# Design review: a minibinder for a single-stranded DNA-binding protein

The binder covered an exposed strand edge on its target, a single-stranded DNA-binding protein from Verrucomicrobiota, along with the neighboring sheet surface and the N-terminal tail. The site offered backbone hydrogen-bonding groups flanked by largely hydrophobic side chains. All structures and binding outcomes here were computed, not measured.

Target sequence: MANFNKVILLGNLTRDPELRVTPKGTSVCQFGMAVNRVYRSGDETQEETTFVDLEAWGKQAEIISKYVSKGNPLFVEGRLKFDSWESKEGEKRSKLKVIVENMQLMGSRGDNGGSQSGGSYTPAQRSAPSPSNQTPSAGDDIEEDVPF

Starting binder, 74 residues: SFDDEEEIRRLLREITEELREEALGLRGGSFQLIIVIPDDDGLTVEQIKALLERARREAKEEIAEIREELRRRS

The binder had two helices and one strand. Its strand residues Phe31, Leu33, Ile35 and Ile37 paired through the backbone with target Leu10, Ile8, Lys6 and Phe4, respectively. Its first helix lay across the target from Phe4, past Ile8, to Phe75 and Met106, while its second helix met target Met1. Each variant was made from the current lead, meaning the best design so far, and compared with it.

## D4E, L33F and P38S

Introducing D4E, L33F and P38S into the binder kept its predicted affinity about the same. Binder Phe33 retained leucine's backbone pairing and packing with target Ile8, suggesting room for a ring there. Binder Glu4 lost a glancing contact with target Met1, and Ser38 only grazed target Asn3, as proline had. The starting design remained the current lead.

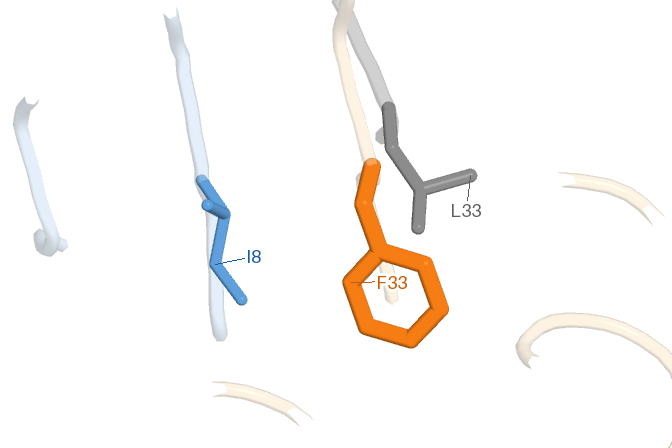
L33F beside target Ile8, with the old side chain in gray, the new one in orange and the target in blue. The close-ups each come from a single predicted structure, whose polar contacts are dashed; a bond that most other predictions lack is treated as absent in the text.

## R20Y and F31L

The R20Y and F31L variant was predicted to be a far worse binder than the current lead. Binder Arg20 had rested on target Phe75 and hydrogen-bonded to target Gln104, while binder Phe31 had covered target Leu10 and Phe75. The variant could not be placed reliably, so its contacts were unknown, and neither edit could be singled out.

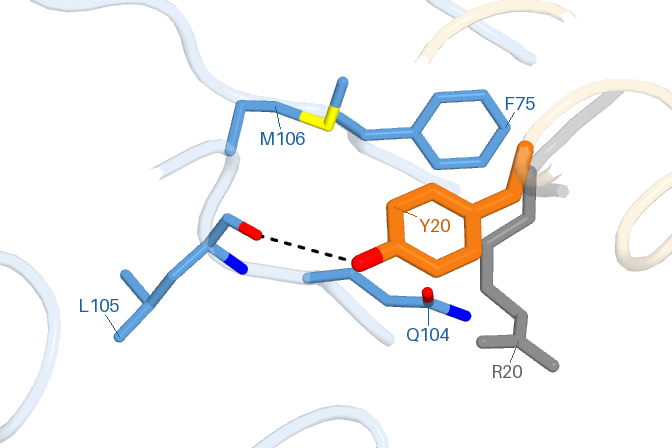
R20Y near target Phe75, Gln104, Leu105 and Met106.

## R20F and I48F

The R20F and I48F edits were expected to leave the binder less able to bind the target. Phenylalanine could not supply binder Arg20's hydrogen bond to target Gln104, and binder Ile48 had only brushed target Met1. With no dependable bound structure, lost polarity and added bulk both remained possible causes.

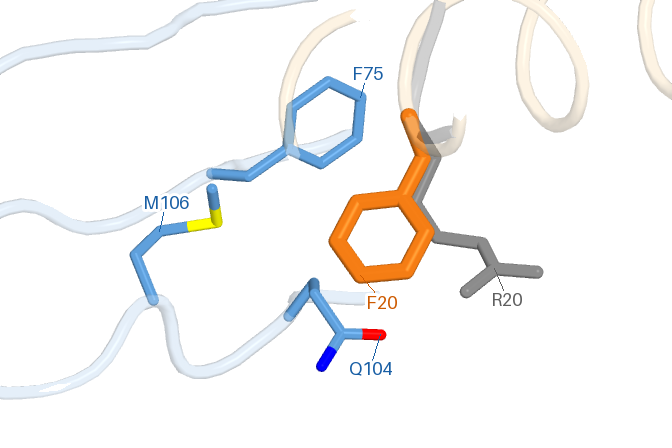
R20F, with the variant laid onto the earlier design's pose, near target Phe75, Gln104 and Met106.

## I8A and V36I

Against the current lead, the I8A and V36I variant won on predicted affinity. Binder Ala8 still touched target Phe4, while the longer Ile36 kept valine's contact with target Asn5 and also reached target Leu80. Binder Glu5 gained packing on target Met1, binder Ile48 met target Phe4, and binder Arg9 hydrogen-bonded to the backbone of target Asn3. The binder may have settled closer around the target's N-terminus, through either edit or both. The pair was carried forward.

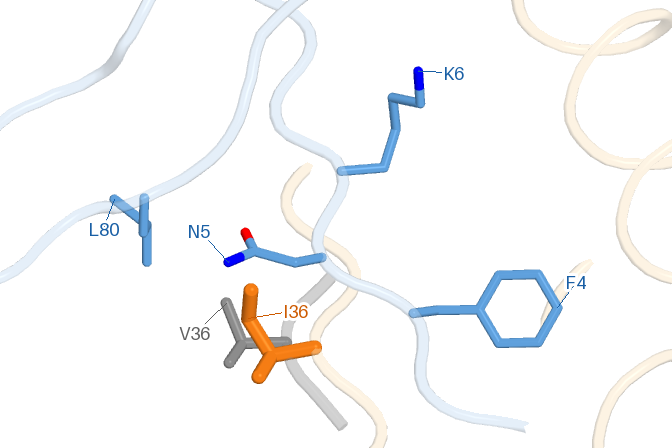
V36I among target Phe4, Asn5, Lys6 and Leu80.

## L33G

With L33G, the binder was predicted to bind far worse. Binder Leu33 had both paired with and packed against target Ile8, and the variant had no trustworthy placement. Glycine removed the side chain and freed the backbone, which probably undermined the middle of the pairing strand.

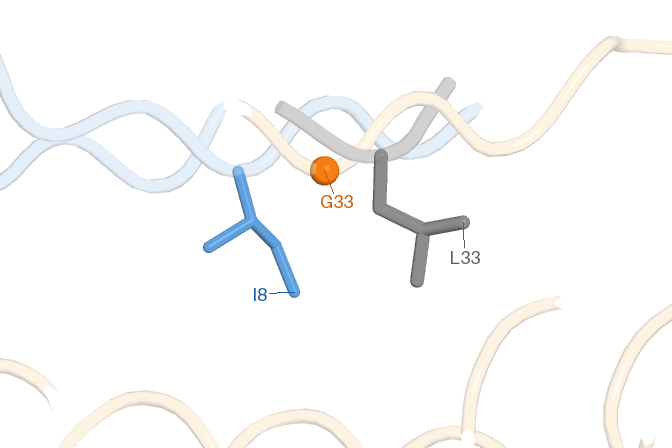
L33G opposite target Ile8.

## A23G and F31I

Introducing A23G and F31I sharply lowered the binder's predicted affinity. Binder Ala23 had sat against target Leu10 and Phe75, with binder Phe31 also on that leucine. No reliable complex emerged. Glycine may have loosened the helix, or isoleucine may have failed to fill the ring's space.

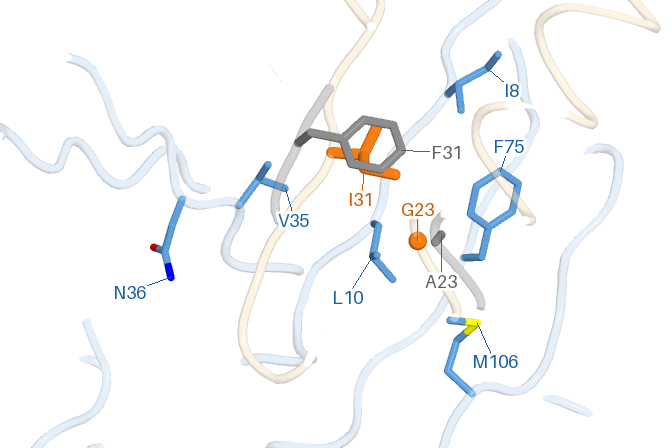
F31I and A23G near target Ile8, Leu10, Val35 and Phe75.

## A23V

The A23V variant was modelled as a far better binder than the current lead. Binder Val23 met the same target residues as alanine, Leu10 and Phe75, but its extra methyl groups probably filled that hydrophobic patch more fully. Binder Leu24 gained contact with target Phe75, Ser30 with target Asn36, and Phe31 with target Ile8. In exchange, binder Thr16 eased off target Ile8 and Glu77, and Arg20 off target Gln104. A23V was carried forward.

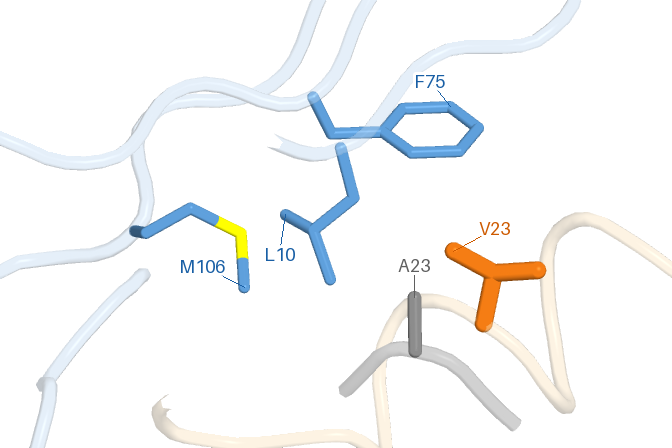
A23V beside target Leu10, Phe75 and Met106.

## E5M, D40E and S74Q

The E5M, D40E and S74Q edits were expected to leave the binder about as able to bind the target. Binder position 5 traded target Ala2 for target Phe4, a plausible partner for methionine, without net benefit. Binder loop positions 40 and 74 made no lasting contact before or after. The edits were not kept.

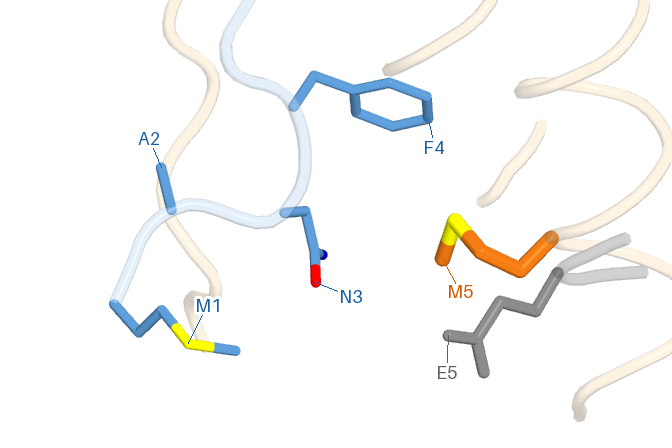
E5M near target Met1, Ala2, Asn3 and Phe4.

## R9M and L33M

Against the current lead, the R9M and L33M variant lost on computed affinity. Binder Met9 lay on target Phe4, as arginine had. Binder Met33 kept the backbone bond to target Ile8 but no longer packed against it. That loss may have outweighed new contacts with target Met1 and Phe4, although R9M could also have contributed.

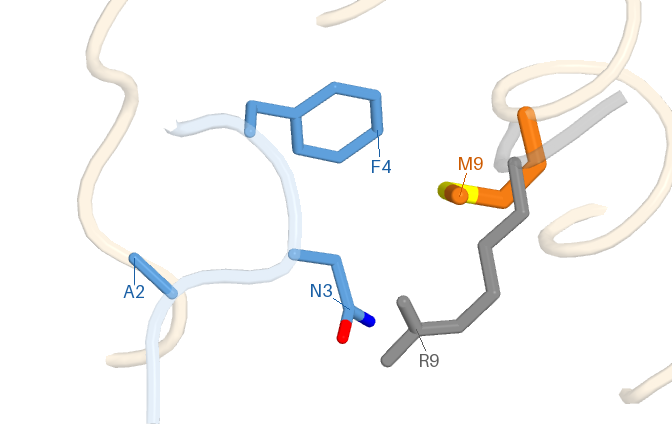
R9M near target Ala2, Asn3 and Phe4.

## V23M, L33F and R73V

With V23M, L33F and R73V, the binder was expected to bind far worse. Binder positions 23 and 33 kept their partners, and position 73 lost only a faint contact with target Val38. However, binder Arg20 lost a salt bridge to target Glu77, Leu24 left target Phe75, and Phe31 left target Ile8. Since L33F had been tolerated earlier, crowding by the long methionine was the likeliest cause, though it was not isolated.

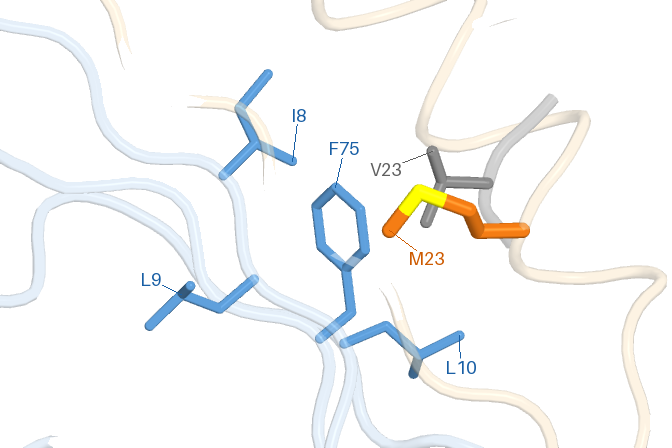
V23M beside target Ile8, Leu9, Leu10 and Phe75.

## E68A

Introducing E68A left the binder's modelled affinity essentially unchanged. Neither glutamate nor alanine engaged the target steadily from this spot on the second helix, so the charge appeared dispensable. The current lead stood.

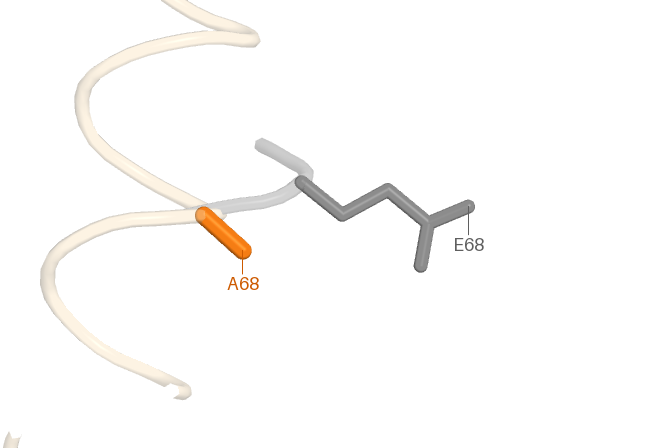
E68A, with no target residue close enough to be drawn.

## T16V

The T16V variant was predicted to be about as good a binder as the current lead. On the first helix, binder Thr16 had skimmed target Lys6, Ile8 and Glu77, and valine packed against them. A methyl in place of a hydroxyl may have gained little on this partly charged surface. The edit was not adopted.

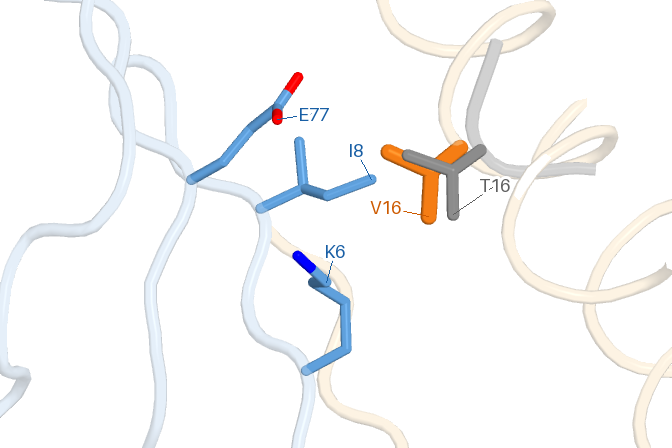
T16V near target Lys6, Ile8 and Glu77.

## L33V

The L33V edit was expected to leave the binder much less able to bind the target. Binder Val33 retained both backbone pairing and packing with target Ile8, so the contacts did not explain the drop. Valine generally suits strands, which suggested that its shorter reach, perhaps within the binder's own core, was responsible.

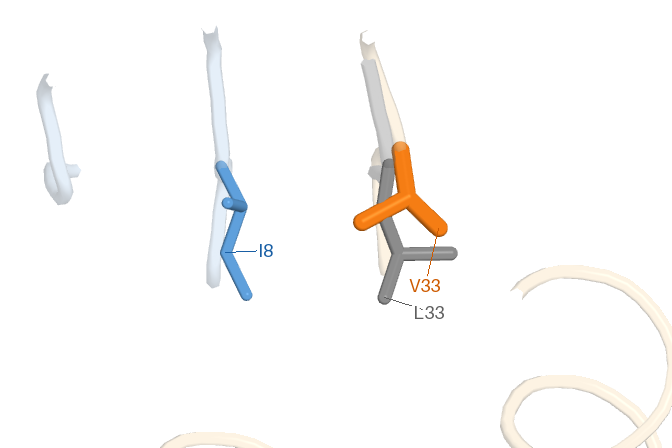
L33V opposite target Ile8.

## R27Q and F31I

Against the current lead, the R27Q and F31I variant lost heavily on predicted affinity. Binder Arg27, in a loop, had only grazed target Met106, whereas binder Phe31 had packed against target Ile8 and paired with target Leu10. The variant's binding mode was unresolved. Another large loss on replacing binder Phe31 pointed to the ring, though again alongside a second edit.

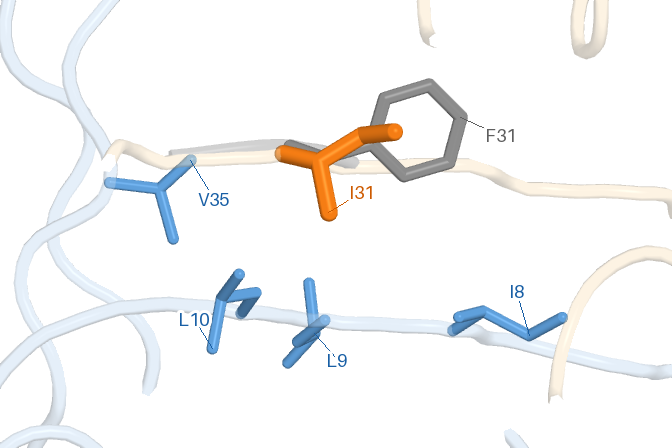
F31I near target Ile8, Leu9, Leu10 and Val35.

## L12Y

With L12Y, the binder was predicted to bind worse. On the first helix, binder Tyr12 touched target Phe4 and Lys6 just as leucine had, and contacts with target Met1 and Met106 appeared elsewhere. These did not account for the decline; the larger, more polar ring may have fitted less comfortably.

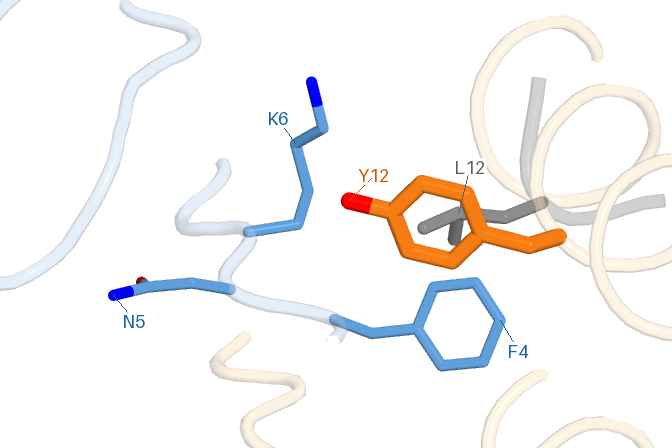
L12Y beside target Phe4, Asn5 and Lys6.

## R20Y, L24F and I48E

Introducing R20Y, L24F and I48E greatly lowered computed affinity. Binder Arg20 had lain on target Phe75 and formed a salt bridge with target Glu77. Binder Leu24 had covered target Phe75, Gln104 and Met106, and binder Ile48 had met target Met1 and Phe4. No credible placement was found. Crowded rings at one end of the site, or a charge among hydrophobic groups at the other, could have been responsible.

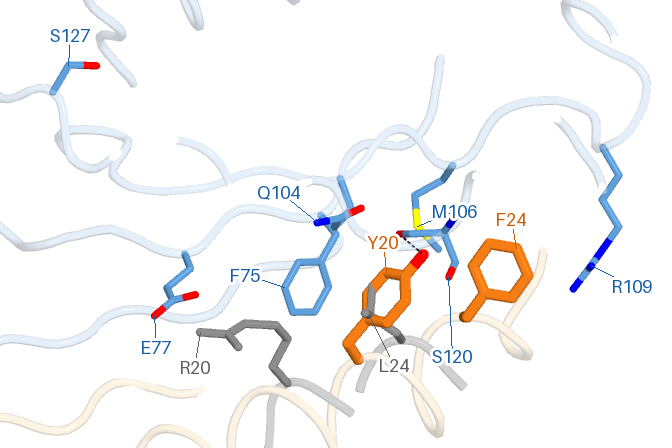
R20Y and L24F near target Phe75, Glu77, Gln104 and Met106.

## Q32L, I36N and D39A

The Q32L, I36N and D39A variant was modelled as a better binder than the current lead. On the strand, binder Leu32 kept glutamine's contact with target Val35 and added target Leu9. Binder Asn36 held target Leu80 but lost target Asn5, and loop residue Ala39 switched from target Asn3 to target Ala2. Binder Leu12 also slipped off target Phe4. The hydrophobic match at position 32 was a plausible source of the gain, but no edit was tested alone. All three were carried forward.

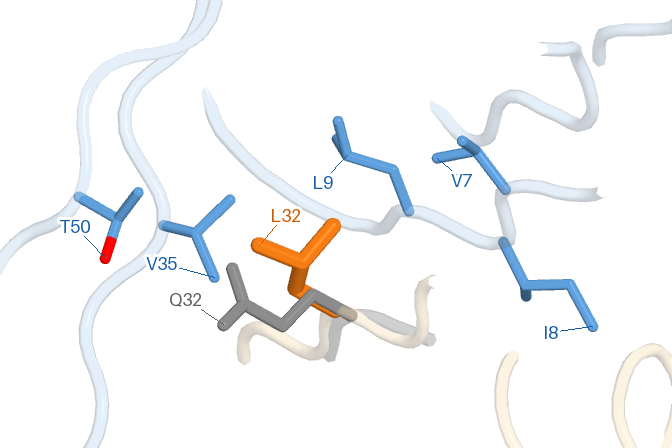
Q32L among target Val7, Ile8, Leu9, Val35 and Thr50.

## R20N

The R20N edit was expected to leave the binder roughly as able to bind the target. Binder Asn20 stayed against target Phe75 and replaced arginine's salt bridge to target Glu77 with a hydrogen bond, suggesting that a neutral polar group sufficed. Elsewhere, binder Arg9 reached target Ala2, binder Val45 left target Met1, and binder Arg72 approached the like-charged target Arg40. The edit was not kept.

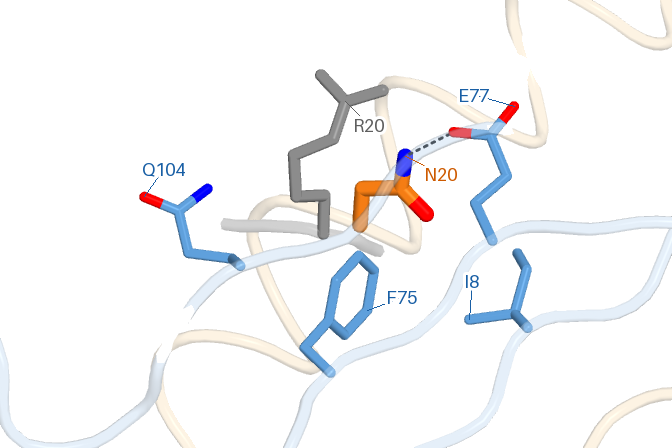
R20N near target Ile8, Phe75, Glu77 and Gln104.

## The final design: I8A, A23V, Q32L, V36N and D39A

The best design overall was predicted to bind far better than the start, with a confidently modelled interface. Its position 36 had passed from valine through isoleucine to asparagine.

Final sequence: SFDDEEEARRLLREITEELREEVLGLRGGSFLLIINIPADDGLTVEQIKALLERARREAKEEIAEIREELRRRS

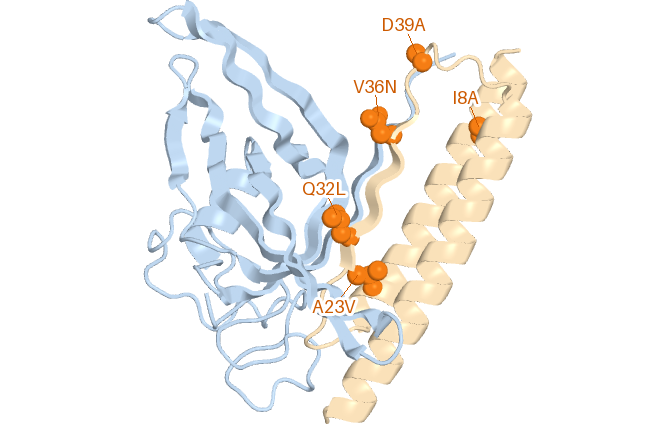
The whole final complex, with the target in pale blue, the binder in pale orange and side chains that differ from the start as orange spheres.

## What this target wanted from a binder

The predictions favored a strand paired along target Phe4 to Leu10, with closely fitted hydrophobic side chains around it. The clearest gain came from valine at binder position 23, against target Leu10 and Phe75. Binder position 33 favored leucine over target Ile8, with phenylalanine tolerated in one combination, and position 31 appeared to need its ring.

Evidence from combined edits supported binder Leu32 against target Leu9 and Val35, alanines at binder positions 8 and 39, and a side chain at 36 that reached target Leu80. Binder position 20 accepted arginine or asparagine, each able to rest on target Phe75 while making a polar contact with target Glu77.

The predictions argued directly against glycine or valine at binder position 33 and tyrosine at 12. With less certainty, because other edits accompanied them, they disfavored glycine or methionine at 23, aliphatic replacements at 31 and aromatic rings at 20. Side-chain size and shape at the center of the interface appeared to matter more than extra contacts around its rim.